# Design review: a minibinder against a Reinekea orphan protein

The starting design is an 89-residue minibinder that rests its third helix, with part of its fourth, against an orphan protein from Reinekea. All structures and binding outcomes here come from computation, not experiment.

Target sequence: MNRIGLGSLIMTSVILCACASDPVMETADNETSTPQVPSVIFLQYLNQQAPILICNQDPQVACLNMPTSLCQASVQASAERCGPELLKAWPASFAENQANATRYAQEYRNCLLQDWVDEYGLQTARLEACGIQLPPSSESTP

Starting binder sequence: DKELEKKKKEALKLSDEVYKLVSKYLKEKGEKEELKLAEKVFKRKKERVKNAKSFSTVYYYSSFFNFIQEELENGGDDEFLKQLKNLLQ

Co-folded model of the target and the binder:
């Protein structure tokens, strides 16, 4: 009877010691093996690839019927405005995986297309007719 | 700011030159309704250049005008007429 009660108190103390000793047991697991990409490097990559990816390989943009050279000039112009705004919103670096690459590439694309609406007079209805849905303006660049 | 205004002036001068080419081309093609639309569109695009707050906006409009100028200097064909109608939307 009495030893059971004493044993419970000892077990409680051991549990507290274990919890306090190593809350950061997450060593050398998946996170340390995943390379990190600086956001500025990823942005540079997107800026280099975007004329091709947006103007030559994006069927929704092709629906807009822009001449390729004008589309590429538009991408370059909007990228100059979008780059600084995206870097403010992005972490300094992120894990190099498909989910992050897709997310940040989509945010980049959305910024370019929103800039076309804001600065070049592209109508939102034209984007929607081509299946392009931009996020609400409250989440877009200023 | 002084450099931005210089780029605007260059883009507006180009716009006027290109509008003359477009007007001549559409008249030669018998495109009366598209000629009326071109006047409105070029007037609107010039206002956007005048009101531009960034080099990127001016660069876009210069590229728009340059594209049309280059195509018309290369003679323009029926495929370009279709492209021009799309650009004037």
């Amino acid at each position: 009877m009495n030893r059971i009660g004493l044993g419970s108190l000892i077990m409680t103390s051991v549990i507290l010691c274990a919890c306090a000793s190593d809350p950061v047991m997450e060593t050398a697991d998946n996170e340390t093996s995943t390379p990190q990409v600086p956001s500025v490097i990823f942005l540079q990559y997107l800026n280099q690839q975007a004329p091709i990816l947006i103007c030559n390989q994006d069927p929704q943009v092709a629906c807009l019927n822009m001449p390729t050279s004008l589309c590429q000039a538009s991408v370059q112009a909007s990228a100059e405005r979008c780059g600084p705004e995206l870097l403010k919103a992005w972490p300094a670096s992120f894990a190099e995986n498909q989910a992050n690459a897709t997310r940040y590439a989509q945010e980049y694309r959305n910024c370019l297309l929103q800039d076309w609406v804001d600065e070049y007079g592209l109508q939102t209805a034209r984007l929607e007719a081509c299946g392009i849905q931009l996020p609400p303006s409250s989440e877009s660049t200023p | 700011d002084k450099e931005l205004e210089k780029k605007k002036k260059e883009a507006l001068k180009l716009s006027d030159e290109v509008y003359k080419l477009v007007s001549k081309y559409l008249k030669e093609k018998g495109e009366k309704e598209e000629l009326k639309l071109a006047e409105k569109v070029f007037k609107r695009k010039k206002e956007r250049v005048k009101n531009a707050k960034s080099f990127s906006t001016v660069y876009y409009y210069s590229s728009f005008f340059n594209f049309i100028q280059e195509e018309l200097e290369n003679g323009g064909d029926d495929e370009f007429l279709k492209q021009l109608k799309n650009l004037l939307q």

On helix 3, binder Y60 lies against target L70, S74 and Y120. Binder S56 and Y59 cover target A77, with Y59 also reaching A73, while binder F64 meets target L70, and binder F67 and L87 meet target P67. Hydrogen bonds join binder S54 to target R81, T57 to target E119, Y59 to target Q76, and N86 to the backbone of target N65.

Each candidate makes swaps in the parent, the best binder so far. Swapped positions always belong to the binder.

## Candidate 1: T to K at position 57, Y to I at 60, F to L at 64

These swaps are expected to lower affinity sharply. They remove the threonine that bonds to target E119 and the rings that lie on target L70. No reliable pose emerges, so lost aromatic packing is only a plausible cause, and no single swap can be blamed.

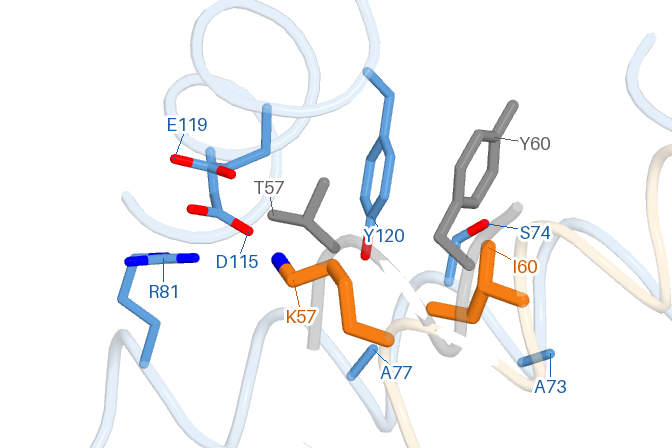
Y to I at position 60 and T to K at 57 near target S74, E119 and Y120, with old side chains gray, new ones orange and target residues blue. Dashes in these pictures mark polar contacts in a single prediction; the text goes by what most predictions agree on, which may be fewer bonds.

## Candidate 2: Y to L at position 59, F to M at 67, N to D at 86

Introduced together, these swaps are a large predicted setback. The parent's rings on target A73, A77 and P67 become aliphatic chains, and aspartate cannot donate a hydrogen bond to the target backbone as asparagine can. Any of these could matter, and the variant cannot be placed with confidence.

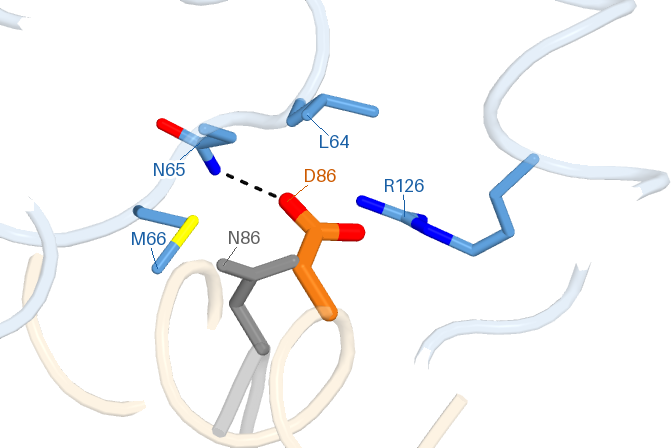
N to D at position 86 beside target L64, N65, M66 and R126.

## Candidate 3: S to I at position 56, F to H at 67, N to D at 86

There is reason to expect that this combination makes binding much weaker. It puts a branched side chain where serine meets target A77, a more polar ring by target P67 and a charge by target N65. With the pose uncertain, their effects remain unresolved.

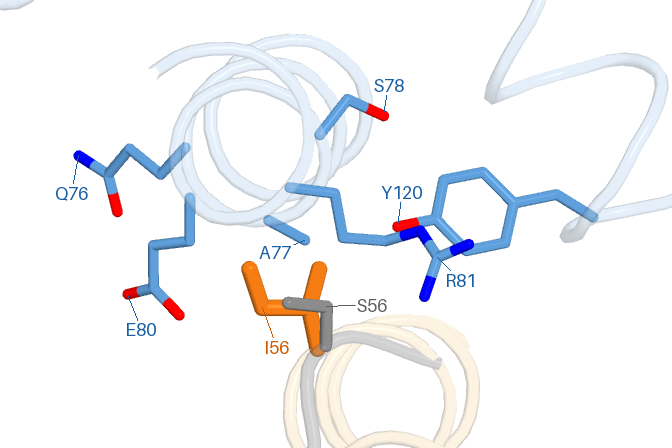
S to I at position 56 near target A77, E80 and R81, with the variant laid onto the parent's pose.

## Candidate 4: R to Y at position 48

With this swap, the binder is predicted to bind far more weakly than the parent. R48, on helix 2, only grazes target D118 through G121, and the tyrosine variant has no dependable pose. Such light contact hardly explains the loss, though arginine's charge may complement the acidic target D118 and E119.

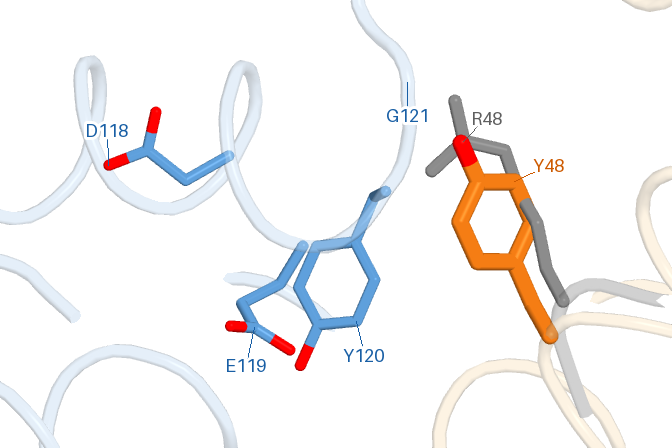
R to Y at position 48 beside target D118 through G121.

## Candidate 5: Y to V at position 61

In this variant, predicted recognition of the target is poorer than in the parent. Y61 just brushes target E119 and Y120. Valine probably falls short of them altogether, although no trustworthy pose confirms this.

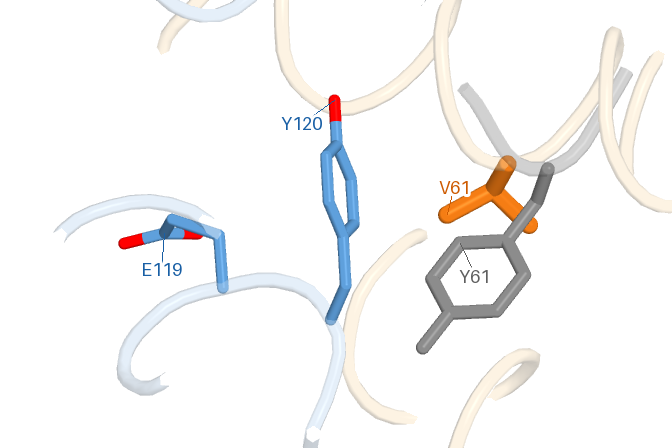
Y to V at position 61 near target E119 and Y120.

## Candidate 6: Y to F at position 59, S to N at 63, L to I at 87

These swaps are expected to reduce affinity greatly. They delete the hydroxyl that bonds to target Q76, enlarge a residue close to target L70 and A73, and reshape a contact with target P67. Each looks conservative, yet together they leave the binder without a settled position.

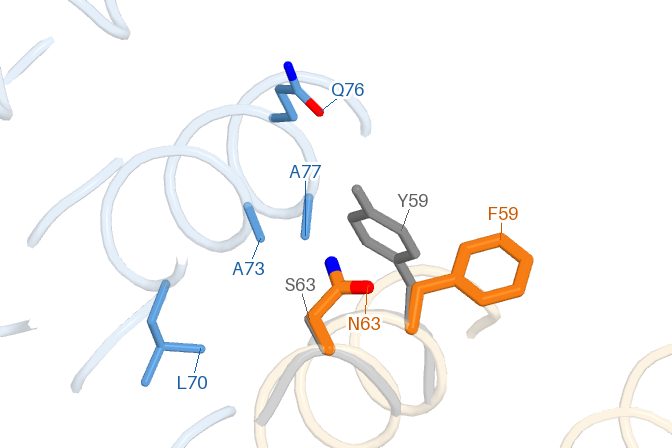
Y to F at position 59 and S to N at 63 near target L70, A73 and Q76, with the variant laid onto the parent's pose.

## Candidate 7: N to S at position 86

On its own, this swap is a setback for modelled binding. The variant's placement is uncertain, but serine may be too short to keep asparagine's hydrogen bond to the backbone of target N65.

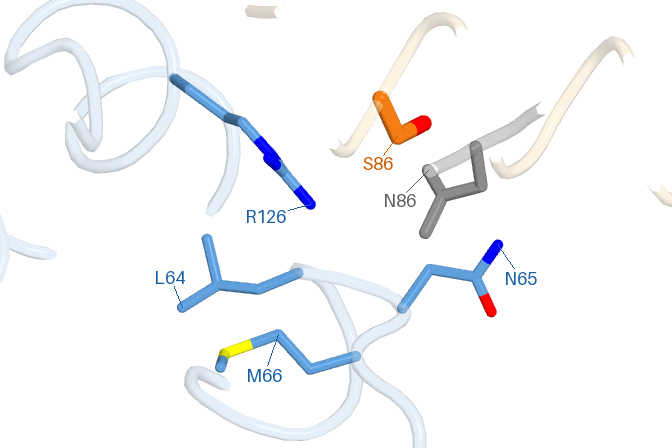
N to S at position 86 beside target L64, N65 and R126.

## Candidate 8: S to N at position 56, T to Q at 57, N to K at 86

There is reason to expect much weaker binding from these swaps. All lengthen polar residues that contact the target, at A77, E119 and N65 respectively. The parent's hydrogen bonds may be disrupted, but no credible pose shows what takes their place.

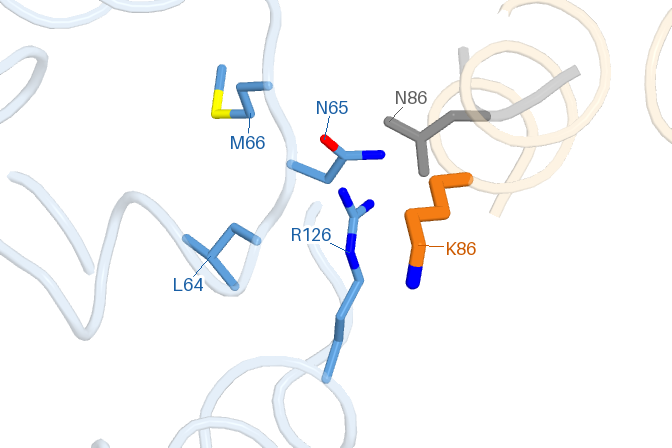
N to K at position 86 beside target L64, N65 and R126.

## Candidate 9: Y to F at position 61

This binder is predicted to bind more strongly than the parent. Where tyrosine only skims target E119 and Y120, phenylalanine packs against Y120, and binder T57 gains a hydrogen bond to target R81. Losing the hydroxyl plausibly lets the ring settle against its aromatic partner. This candidate becomes the parent.

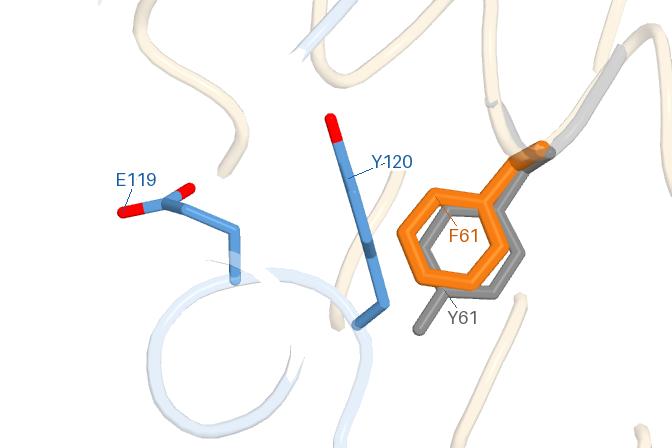
Y to F at position 61 near target E119 and Y120.

## Candidate 10: N to E at position 86

In this variant, computed recognition falls below the parent's. N86 hydrogen-bonds to target R126 and the backbone of target N65. Glutamate touches N65 and has a backbone hydrogen bond with R126, but the bond to N65 is gone, suggesting that asparagine's donor group matters. Binder R48 and Y59 also lose hydrogen bonds.

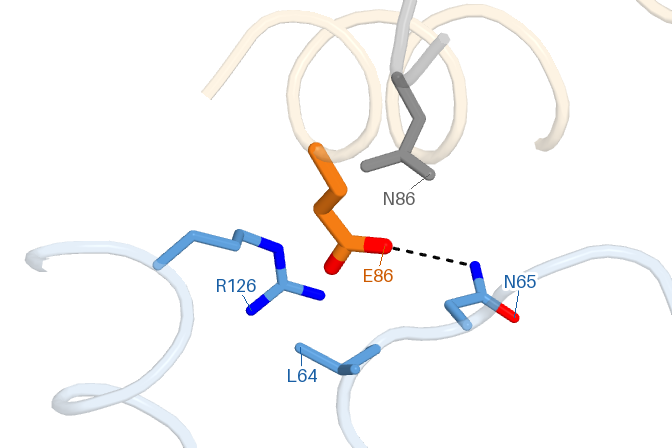
N to E at position 86 beside target L64, N65 and R126.

## Candidate 11: F to I at position 67

This swap is expected to lower affinity. Isoleucine keeps the contact with target P67 and adds target L70, but hydrogen bonds to target Q76, R81 and E119 disappear elsewhere. The branched side chain may shift how the helix sits, at a cost that outweighs the local gain.

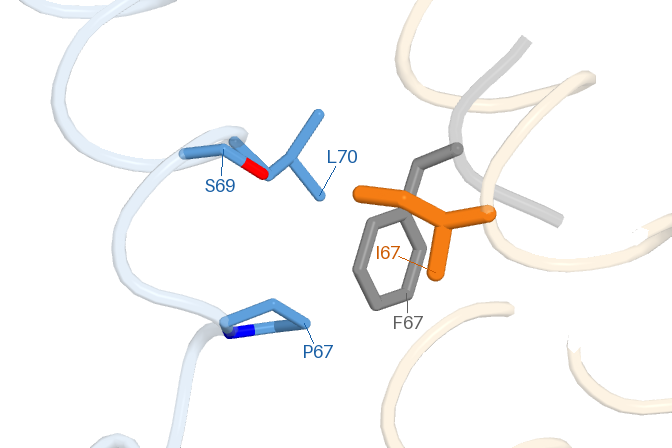
F to I at position 67 near target P67, S69 and L70.

## Candidate 12: F to K at position 67

Introduced into the parent, lysine is a major predicted setback, and no convincing pose remains. Phenylalanine offers target P67 a flat, nonpolar face, which a flexible, charged chain probably cannot replace.

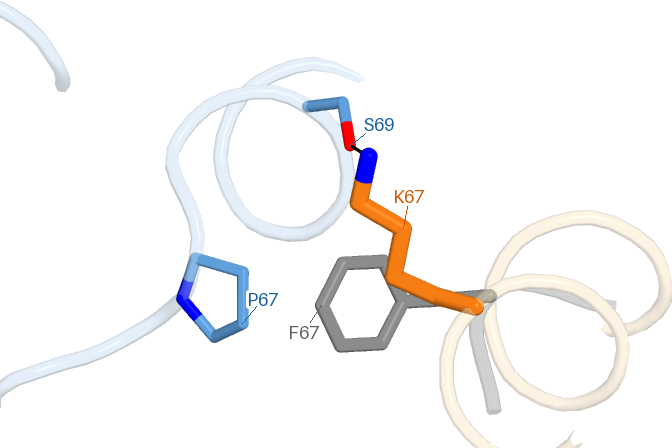
F to K at position 67 near target P67 and S69.

## Candidate 13: S to R at position 56, F to Y at 64, Q to W at 89

There is reason to expect that these swaps make binding stronger. S56 touches target A77 and E80, whereas arginine lies along target A77 and R81 and forms a salt bridge with target D115, despite R81's nearby positive charge. Y64 keeps the contact with target L70. W89 spreads over target M66, Y120, G121, L122 and R126, where glutamine scarcely reaches R126.

Binder R48 gains packing as well, while hydrogen bonds to target R81 and Q76 are lost. This candidate alone cannot apportion the credit, and all three swaps pass into the new parent.

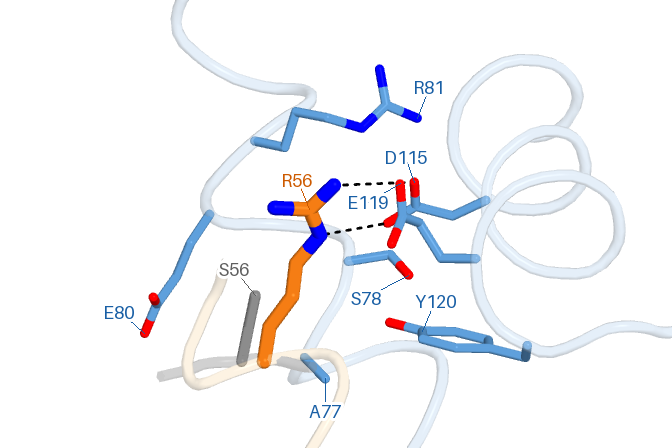
S to R at position 56 near target A77, R81 and D115.

## Candidate 14: R to N at position 56

This binder is predicted to bind much more weakly than the parent. Asparagine touches target A77 and E80 but gives up the salt bridge to target D115. Binder T57 regains its hydrogen bond to target R81 without rescuing the result, which points to arginine's reach and charge as important.

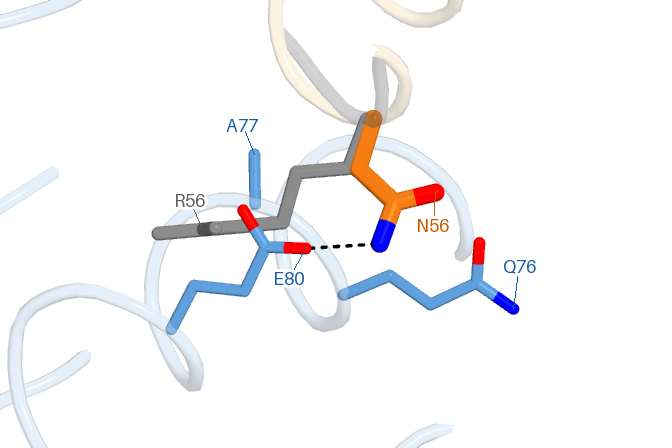
R to N at position 56 near target Q76, A77 and E80, with the parent laid onto the new pose.

## Candidate 15: R to K at position 48, F to Y at 61, F to L at 67

In this variant, modelled recognition is poorer than in the parent. R48 bonds to the backbone of target D118 and E119 and lies along E119 through G121, whereas lysine makes only glancing contact. Y61 keeps its packing on target Y120 and adds hydrogen bonds to the target backbone, and L67 still meets target P67. Losing arginine is a tempting explanation, but that swap is not isolated.

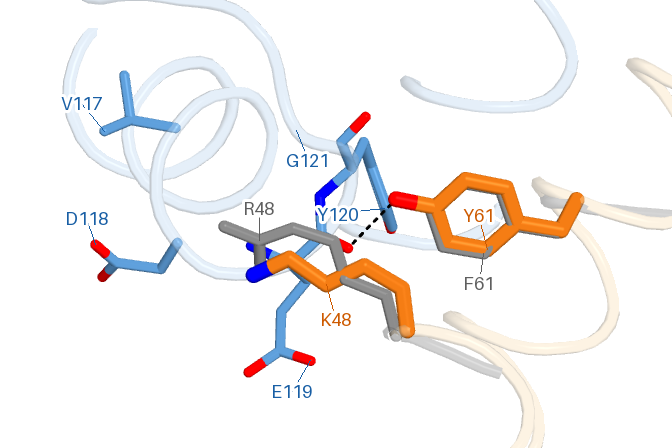
R to K at position 48 and F to Y at 61 beside target V117 through G121.

## Candidate 16: Y to W at position 59

This swap is expected to decrease affinity. Tyrosine rests on target A73, and tryptophan covers both A73 and A77, while binder R48 loses contact with target G121. The larger ring may nudge the binder, but the contacts give no clear explanation.

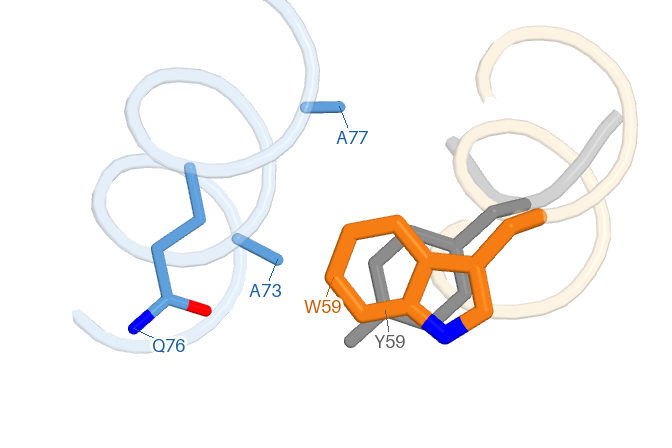
Y to W at position 59 near target A73, Q76 and A77.

## Candidate 17: W to M at position 89

Introduced at the binder's C terminus, methionine is a predicted improvement. Tryptophan's broad contact with target M66, Y120 through L122 and R126 shrinks to a faint touch on R126, so local packing does not explain the gain.

Elsewhere, binder R56 gains packing on target D115 and binder T57 on target E119, although binder R48 and N86 lose some contacts. Removing the bulky ring may let helix 3 seat better. This candidate becomes the parent.

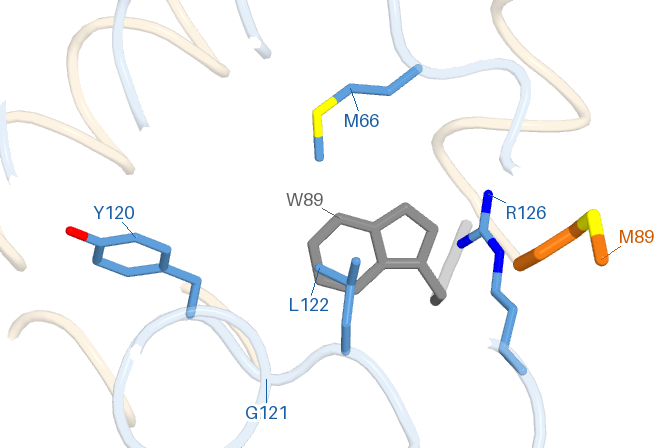
W to M at position 89 near target M66, Y120, L122 and R126.

## Candidate 18: T to H at position 57

There is reason to expect that histidine makes binding far weaker. Threonine's hydrogen bond and packing with target E119 give way to similar contacts with target Y120. Binder R56 also stops packing on target D115, and binder N86 loses its bond to the backbone of target L64. The site seems to suit a small polar residue.

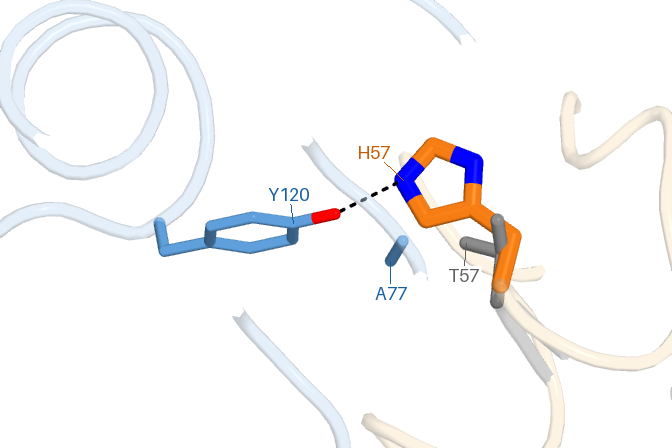
T to H at position 57 near target A77 and Y120, with the parent laid onto the new pose.

## Candidate 19: R to W at position 56

In this variant, predicted recognition is far poorer than in the parent. Like asparagine, tryptophan touches target A77 and E80 and cannot form the salt bridge to target D115. Binder Y59 recovers its hydrogen bond to target Q76, but neither that nor added bulk appears to replace the charge pairing.

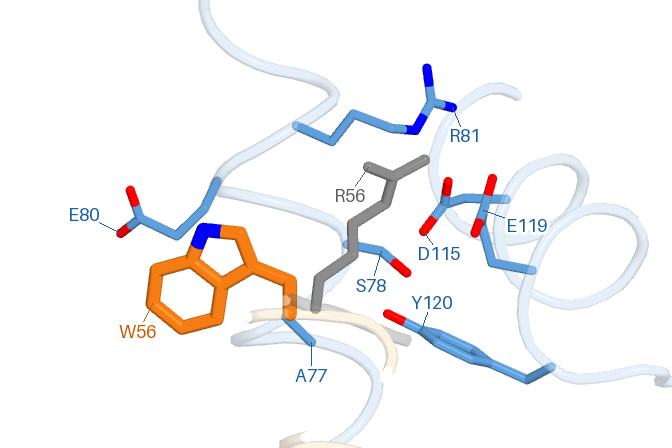
R to W at position 56 near target A77, E80, R81 and D115.

## The final design

Candidate 17 is the best design overall, with predicted binding far stronger than at the start. It carries S to R at position 56, Y to F at 61, F to Y at 64 and Q to M at 89.

Final binder sequence: DKELEKKKKEALKLSDEVYKLVSKYLKEKGEKEELKLAEKVFKRKKERVKNAKSFRTVYYFSSYFNFIQEELENGGDDEFLKQLKNLLM

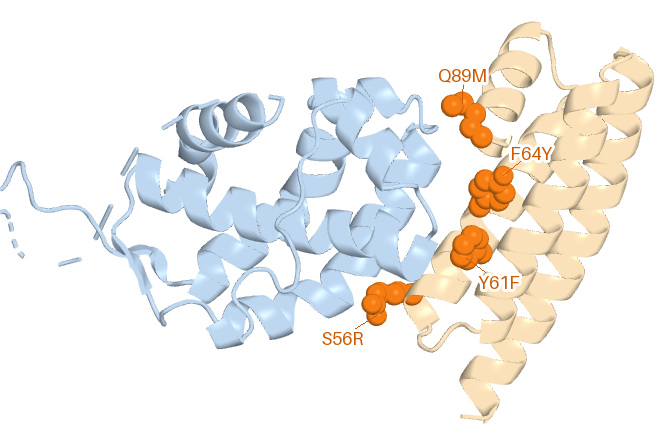
The whole final complex, with the target pale blue, the binder pale orange and side chains that differ from the start as orange spheres.

## What this target wants from a binder

The predictions favor an aromatic face on helix 3: binder Y59 over target A73 and A77, Y60 against target L70, S74 and Y120, F61 on target Y120, Y64 on target L70, and F67 on target P67, which binder Q83 and L87 also touch. Single swaps support phenylalanine at 61 and 67, and tyrosine over tryptophan at 59. Positions 60, 64 and 87 change only in combinations, so their needs are less certain.

Around that face, the predictions favor specific polar residues. Arginine at 56 reaches target D115, threonine at 57 bonds to target E119, arginine at 48 engages the backbone of target D118, and asparagine at 86 bonds to target R126 and the backbone of target L64 and N65.

They disfavor giving up either arginine, enlarging position 57, shortening or acidifying position 86, and placing a branched aliphatic or charged residue at 67. At position 89 they prefer methionine to tryptophan despite its lighter contact, so a swap is best judged by its effect on the whole modelled interface.